An aspartate in a surface loop sits at the heart of this site, with a strand on one side and a helix nearby. It belongs to a phage integrase family protein from an unclassified Streptomyces, possibly just one domain of it, and the binder is a nanobody.

Target: MTQVEQPANLNRWTDSAARLITLILIRCGLRVSDACTIQFDCLLHDGQGAPYLRYFNKMSREAAVPIDEEIETEIRAQQQRILQRWPDGNPHLFPRLKGNADGTRHSYR

Starting nanobody: QVQLQESGGGLVQAGGSLRLSCAASGRTFRYYSMGWFRQAPGKEREFVATINSSGSSTYYTDSVKGRFTISRDNAKNTVYLQMNSLKPDDTAVYYCAAGEPGVAFKGNPEEAKYWGQGTQVTVSS

Computed backbone of the complex, before any changes:
């Protein structure tokens, strides 16, 4: 049986990503465009172990905001989903679906 | 859990080039951000370059920008450091390091979870 991208599987991916983007917008105050371009390797920890989210602002400058344990947990879950779907890795925390010709509806802003 | 082994060091004249390799053992290599550090005699270990897990982002210390290039081949579980236009000040033991998956590896040695044993690079004038 060939595993093909099913509508239900796409909806679960889209829902998980949209939920995390929404948490980042609300809790971290990022612009939508900055949140959608967050890199896969986006977690930082300070000398006390407190977690931060690394991103690039509208001037393409690196910045970081503090995050709580819930957001860190959700980011790590998203990272695991990315590595399962793209076993060679992906540069984005919110990647577009493979086969961009048929994945236009999995675009995050 | 990850073992790293550097190779490619040696003696080279100023202006010359060397390519360092870092072979990683373990099936999770493609999840790790990787870096090169160096330590000259009597000095603290310093950051040289990092590359993220996919190879899409790289970062270099200022003294090597334009001369050194970090790259990776995830199919071969290998990280490279191409060193061009070498100077005597580049003389050091070079270490390969791996950071925590998904965590930005910004060049603080405390961010490295695993280290190689090092390879000597000596640049003569």
């Amino acid at each position: 049986m060939t595993q093909v991208e099913q509508p239900a599987n796409l909806n679960r991916w889209t829902d998980s990503a949209a939920r995390l983007i929404t948490l980042i917008l609300i809790r971290c105050g990022l612009r939508v465009s900055d949140a959608c371009t967050i890199q896969f390797d986006c977690l930082l920890h300070d000398g006390q172990g407190a977690p931060y989210l690394r991103y690039f602002n509208k001037m393409s400058r690196e910045a970081a905001v503090p995050i709580d344990e819930e957001i860190e947990t959700e980011i790590r879950a998203q990272q695991q989903r990315i590595l399962q779907r793209w076993p060679d890795g992906n540069p984005h925390l919110f990647p577009r679906l493979k086969g961009n010709a048929d994945g236009t509806r999995h675009s995050y802003r | 859990q990850v073992q790293l082994q550097e190779s490619g060091g040696g003696l080279v004249q100023a202006g010359g080039s060397l390519r360092l390799s870092c072979a990683a053992s373990g099936r999770t290599f493609r999840y790790y951000s990787m870096g090169w550090f160096r330590q000259a005699p009597g000095k603290e270990r310093e950051f040289v370059a990092t590359i993220n897990s996919s190879g899409s982002s790289t970062y270099y210390t200022d003294s090597v920008k334009g001369r050194f290039t970090i790259s990776r081949d995830n199919a071969k579980n290998t990280v490279y450091l191409q060193m061009n236009s070498l100077k005597p000040d580049d003389t050091a033991v070079y270490y390969c390091a791996a950071g925590e998956p998904g965590v930005a590896f910004k060049g603080n040695p405390e961010e490295a979870k695993y280290w190689g044993q090092g390879t000597q690079v000596t640049v003569s004038s």

The structures and binding effects here all come from computation, not experiment. Numbering is sequential along each chain rather than by an antibody scheme. The aspartate is target D41, which meets the binder's CDR1 and CDR2, while CDR3 runs along the target strand at L43 and L44. Every change is to the binder, and each step is made on the running best and compared with it.

The first step is G102D in CDR3. The glycine's backbone hydrogen-bonds to the backbone of target C42 and L43, and also to Q79. Predicted binding is much weaker, and the variant has no reliable placement on the target. A backbone held this close probably leaves no room for a side chain.

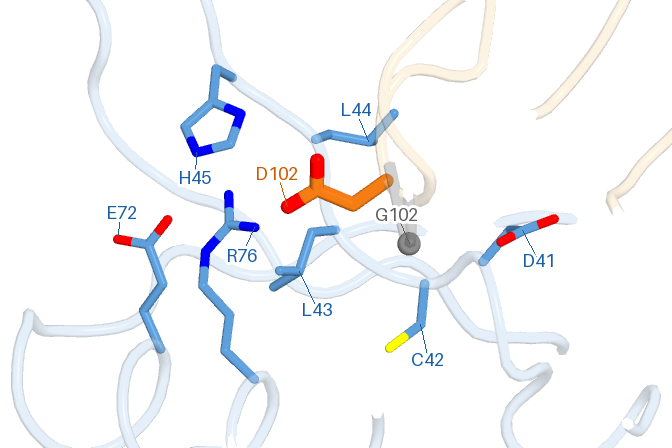
G102D overlaid on the earlier pose near target D41, C42, L43 and R76, with the old side chain gray, the new one orange and target residues blue. In every panel, a dashed line is a polar contact in that particular model; the discussion ignores those that don't recur across predictions.

Next, Y31V, N52H, S57N and G102I go in together. The original residues contact target L83, D41, Q39 and the C42/L43 backbone, respectively. Computed binding goes down sharply, leaving no trustworthy complex. Losing the glycine could be enough, but the changes cannot be separated.

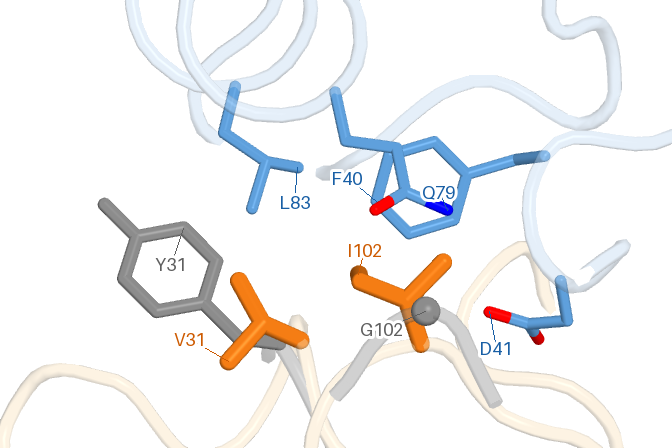
G102I and Y31V overlaid on the earlier pose, with target F40, D41, Q79 and L83.

G102F puts an aromatic ring on the glycine that bonds to target C42, L43 and Q79. This is expected to hurt badly, and the binding geometry becomes uncertain. Since phenylalanine is neutral, charge alone is unlikely to explain the trouble at this position.

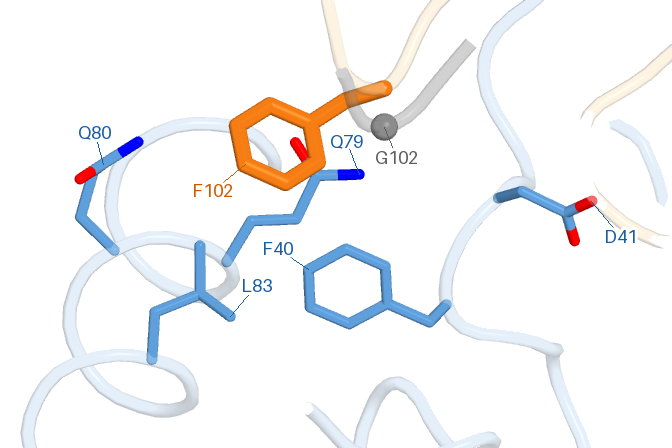
G102F beside target F40, D41, Q79 and L83.

In CDR1, Y31M replaces a tyrosine resting against L83 on the target helix. Predicted affinity is about the same, so the starting design stays. Methionine also reaches L83, suggesting that another sizeable hydrophobic side chain can do this job.

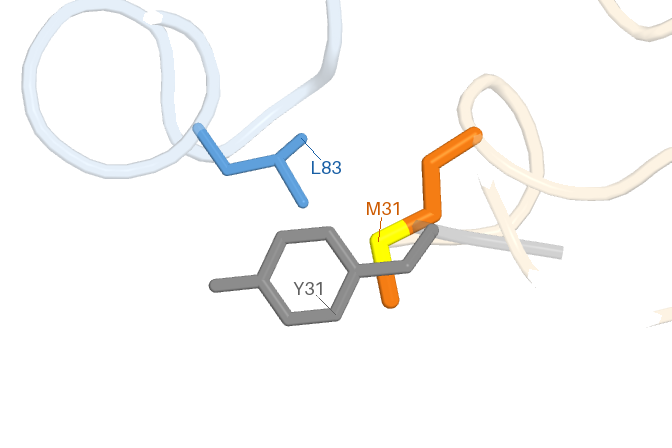
Y31M beside target L83.

S57F, in CDR2, removes a serine that hydrogen-bonds to target Q39. Computed binding hardly moves, and the change is not kept. The ring lies against target F56 and E62, while binder R30 loses its salt bridge to target D88. Gains and losses may simply cancel.

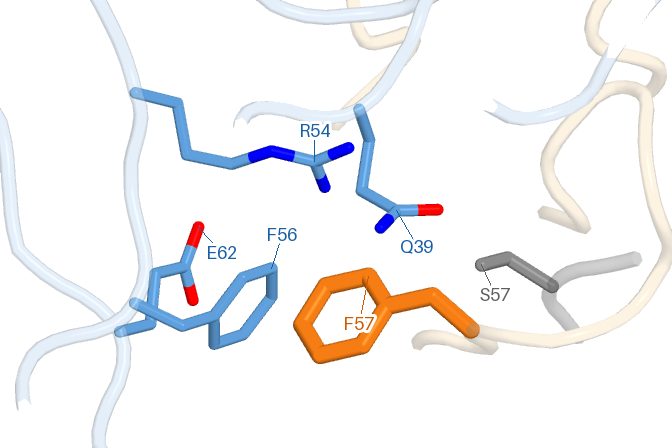
S57F with target Q39, R54, F56 and E62.

A104L enlarges a CDR3 alanine that makes a backbone hydrogen bond with target L43 and touches L44 and R54. The variant is predicted to bind much more tightly and becomes the running best. Leucine keeps the same partners, and probably buries more of L44 and the aliphatic stem of R54. Elsewhere, binder P101 gains contact with target F40, and binder K106 leaves L44.

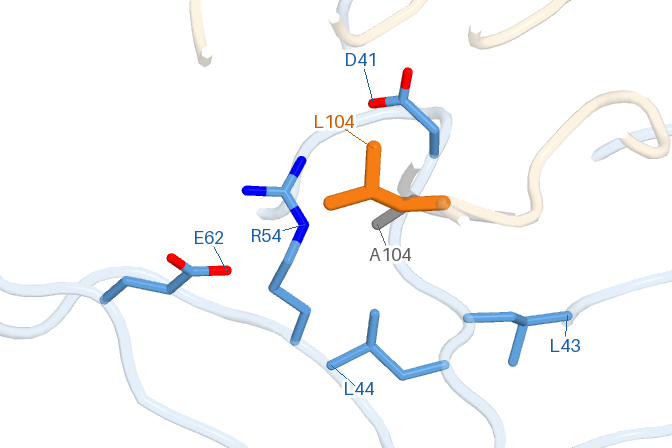
A104L among target L43, L44, R54 and E62.

P101I then replaces that proline against target F40. Predicted affinity increases, so I101 is carried forward along with L104. Isoleucine still touches F40, and binder S54 regains contact with target P91. The branched hydrocarbon may fit the aromatic ring better, though the contacts alone don't establish why.

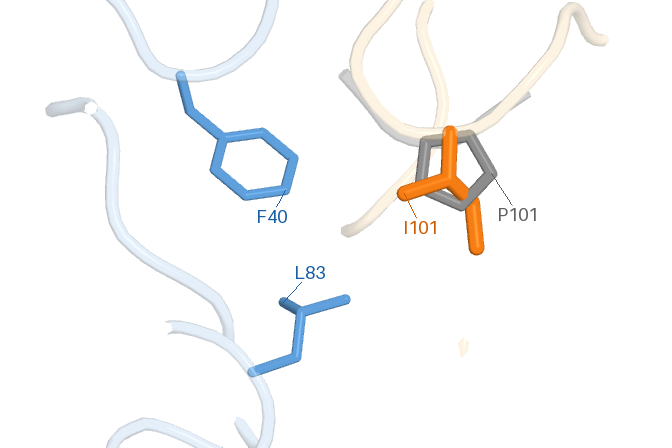
P101I beside target F40 and L83.

The next step combines Y31L, N52L, Y59R and G102N. In the running best, Y31 touches target L83, P87 and G89, N52 hydrogen-bonds to Q39 and D41, Y59 does so to R54 and E62, and G102 holds the C42/L43 backbone. Predicted binding is far weaker, with no dependable structure. The glycine is again a suspect, but several polar contacts are disturbed too.

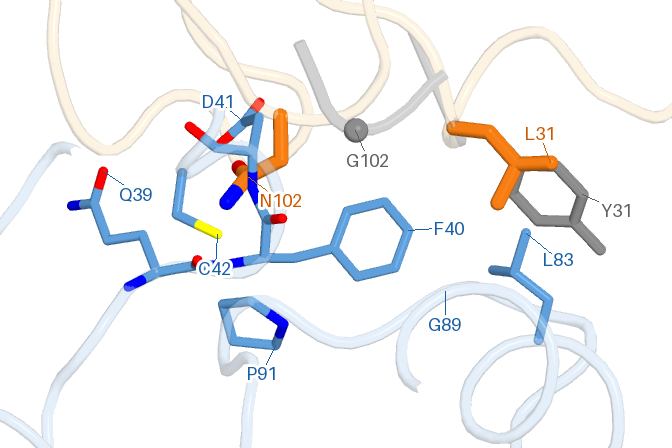
G102N and Y31L overlaid on the earlier pose, with target F40, D41, C42, L83 and G89.

G102Y alters only the glycine bonded to target C42, L43 and Q79. Computed binding drops steeply, and the nanobody finds no convincing position. As with aspartate and phenylalanine, crowding is the likely cause.

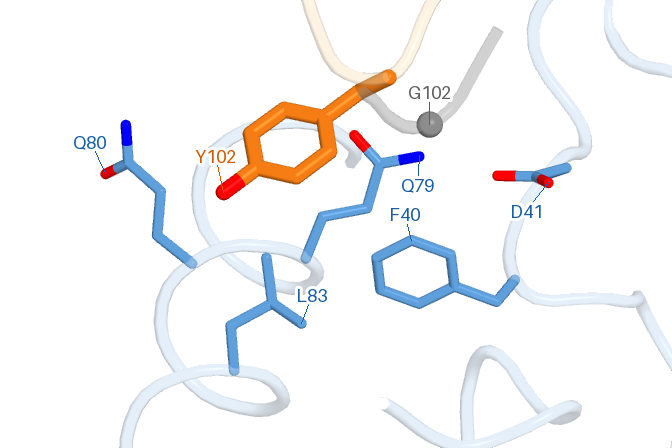
G102Y beside target F40, D41, Q79 and L83.

S57K swaps the serine bonded to target Q39 for lysine. Predicted affinity decreases greatly, and the complex cannot be modelled with confidence. Phenylalanine was tolerated in the starting design, so size seems a poorer explanation than a positive charge near target R54.

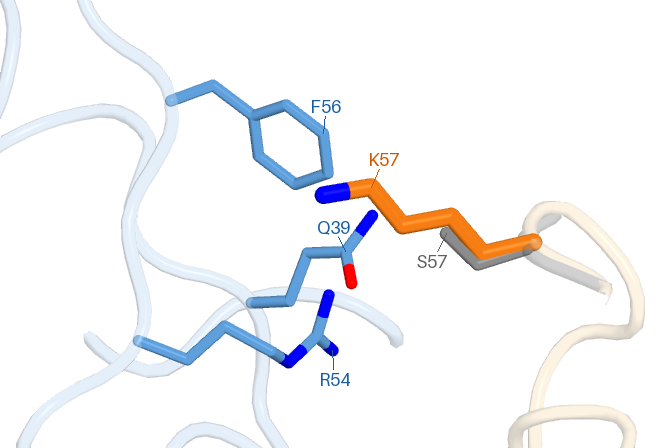
S57K overlaid on the earlier pose, with target Q39, R54 and F56.

E111G removes a CDR3 glutamate that only grazes target H45 and D46. The variant is predicted to bind far more weakly. The glycine makes no lasting contact, and losses appear elsewhere: binder Y31 with target P87, S54 with P91, and the G102 backbone bond with C42. E111's own contacts don't explain this; it may help hold CDR3 in shape.

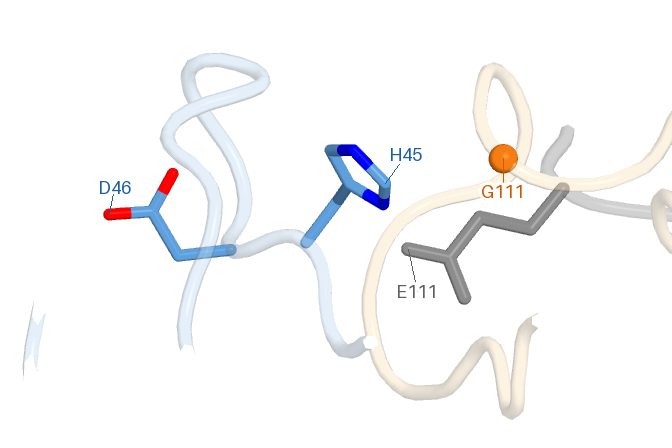
E111G near target H45 and D46.

S33F enlarges a CDR1 serine that by now just brushes target D41. Computed binding goes down a long way. The ring presses against D41, and binder V103 loses contact with target H45. Covering a carboxylate with a nonpolar group is probably costly, and the bulk may also nudge CDR3.

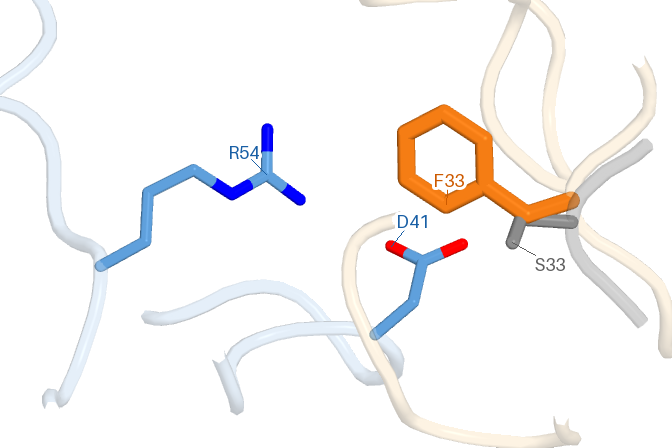
S33F with target D41 and R54.

R30S, S33K, Y59H and G102L arrive together. They replace, in order, the arginine salt-bridged to target D88, the serine near D41, the tyrosine bonded to R54 and E62, and the glycine against C42 and L43. The set is expected to hurt severely and gives no credible complex. With the glycine gone, it says little about the other positions.

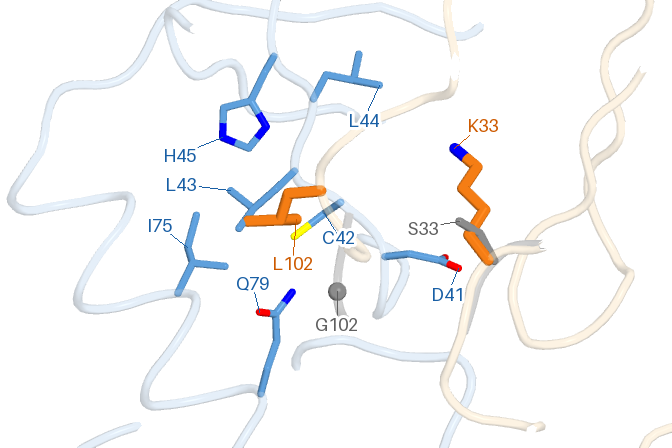
G102L and S33K overlaid on the earlier pose, with target D41, C42, L43 and Q79.

Then come N52V, S53V, S57L and V103I. The old CDR2 residues hydrogen-bond to target Q39 or D41, and V103 lies against L43 and H45. Predicted binding is much weaker, and the arrangement is unresolved. Stripping polar partners from Q39 and D41 is a plausible cause, though no single change is isolated.

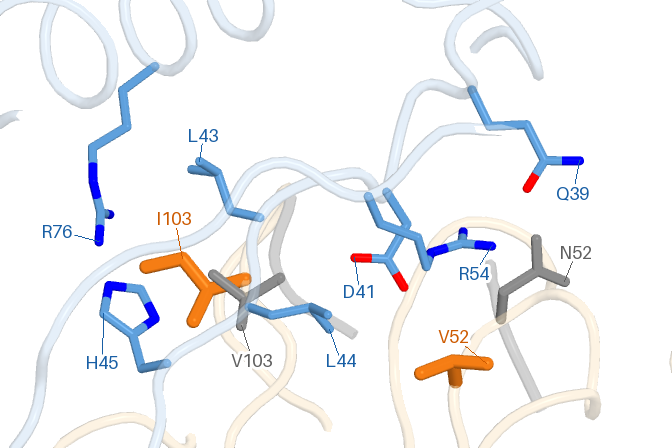
V103I and N52V with target Q39, D41, L43 and H45.

S53F tests one of those positions alone, where serine hydrogen-bonds to target D41 through both backbone and side chain. Predicted affinity decreases markedly. The ring touches target F40, D41 and P91, but the bonds to D41 disappear. Binder N52 and S56 also lose their bonds to target Q39, and S54 leaves P91. The added nonpolar contact apparently cannot pay for the broken polar network.

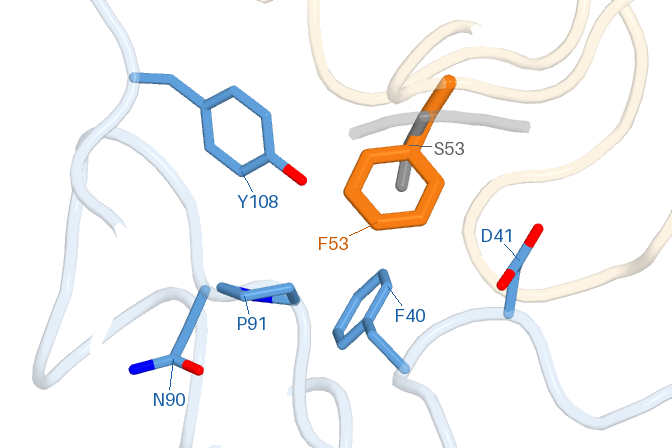
S53F among target F40, D41, N90 and P91.

Another step groups R30G, N52H, Y59L and I101M, at residues contacting target D88, Q39/D41, R54/E62 and F40, respectively. Computed binding falls heavily, with no reliable model of the complex. Giving up the R30 salt bridge and the Y59 hydroxyl together may be responsible, but the blame cannot be assigned.

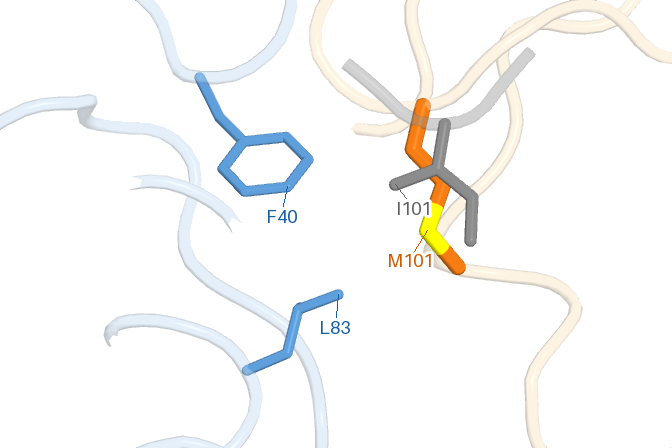
I101M overlaid on the earlier pose, with target F40 and L83.

R30E, Y59R, L104I and N108R follow. R30 pairs with target D88, Y59 bonds to R54 and E62, L104 covers L44 and R54, and N108 skims G47. This variant is predicted to bind much more weakly, and its placement is doubtful. Repulsion may contribute, since it puts glutamate by target D88 and arginine by target R54.

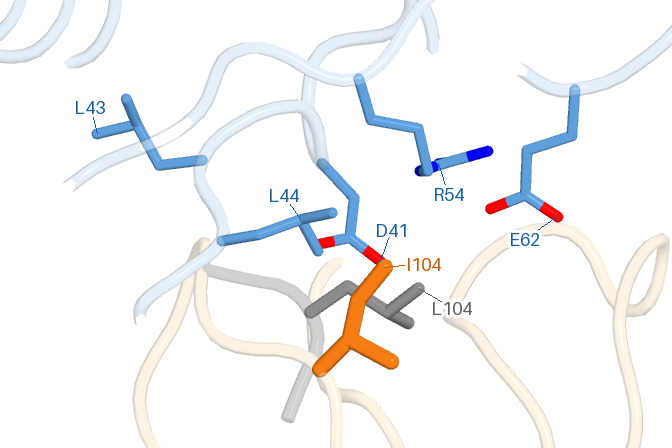
L104I with target L43, L44, R54 and E62.

Y31F, Y32R, N52S and K106R are made together. Y31 touches target L83, P87 and G89 and hydrogen-bonds to the P87 backbone, while Y32 has no persistent partner. N52 bonds to target Q39 and D41, and K106 is only marginally in reach of E62. Predicted binding is stronger, making this the running best.

F31 gives up the hydrogen bond but adds target F40 to its contacts, R106 forms a salt bridge with target E62, and binder I101 now reaches L83. S52 only grazes D41, and R32 makes no consistent contact. A fuller hydrophobic cluster and the salt bridge may outweigh the lost hydrogen bonds, but no one change can take the credit.

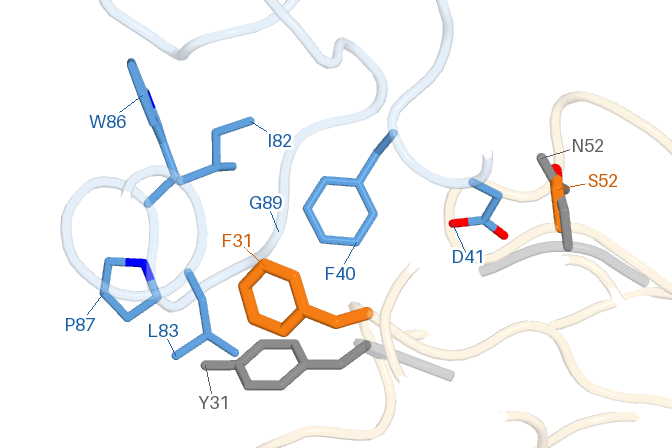
Y31F and N52S with target F40, D41, L83, P87 and G89.

That design is the best overall, carrying Y31F, Y32R, N52S, P101I, A104L and K106R. Its modelled interface is confident, and its predicted binding is far stronger than the starting design's.

Final nanobody: QVQLQESGGGLVQAGGSLRLSCAASGRTFRFRSMGWFRQAPGKEREFVATISSSGSSTYYTDSVKGRFTISRDNAKNTVYLQMNSLKPDDTAVYYCAAGEIGVLFRGNPEEAKYWGQGTQVTVSS

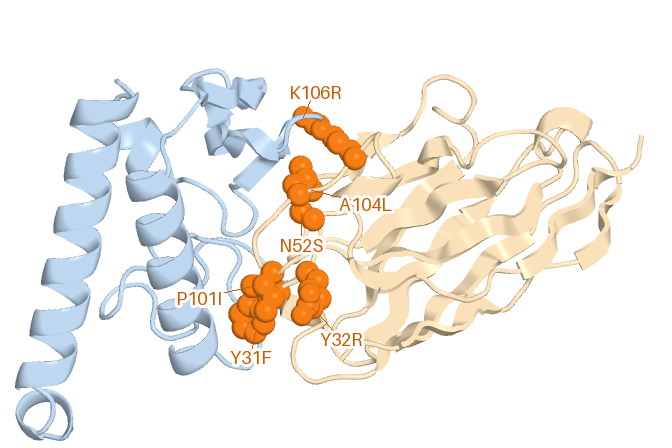
The final complex, with the target pale blue, the binder pale orange and side chains that differ from the start as orange spheres.

For this target, the predictions favor a CDR3 whose backbone pairs closely with target C42 and L43. That means glycine at binder position 102, flanked by hydrophobic side chains: isoleucine at 101 against target F40 and L83, valine at 103 against L43 and H45, and leucine at 104 over L44 and R54. A large nonpolar residue at binder 31 suits the F40, L83 and P87 patch.

Around that core, the models favor small polar residues facing target D41 and Q39, especially binder S53. The best design also pairs binder E100 with target R76, R106 with E62, and Y59 with R54 and E62, and rests R30 against D88, though none of these is tested alone. The predictions argue against any side chain at binder 102, bulky rings at 33 or 53, lysine at 57, and replacing E111 with glycine, however little that glutamate touches the target.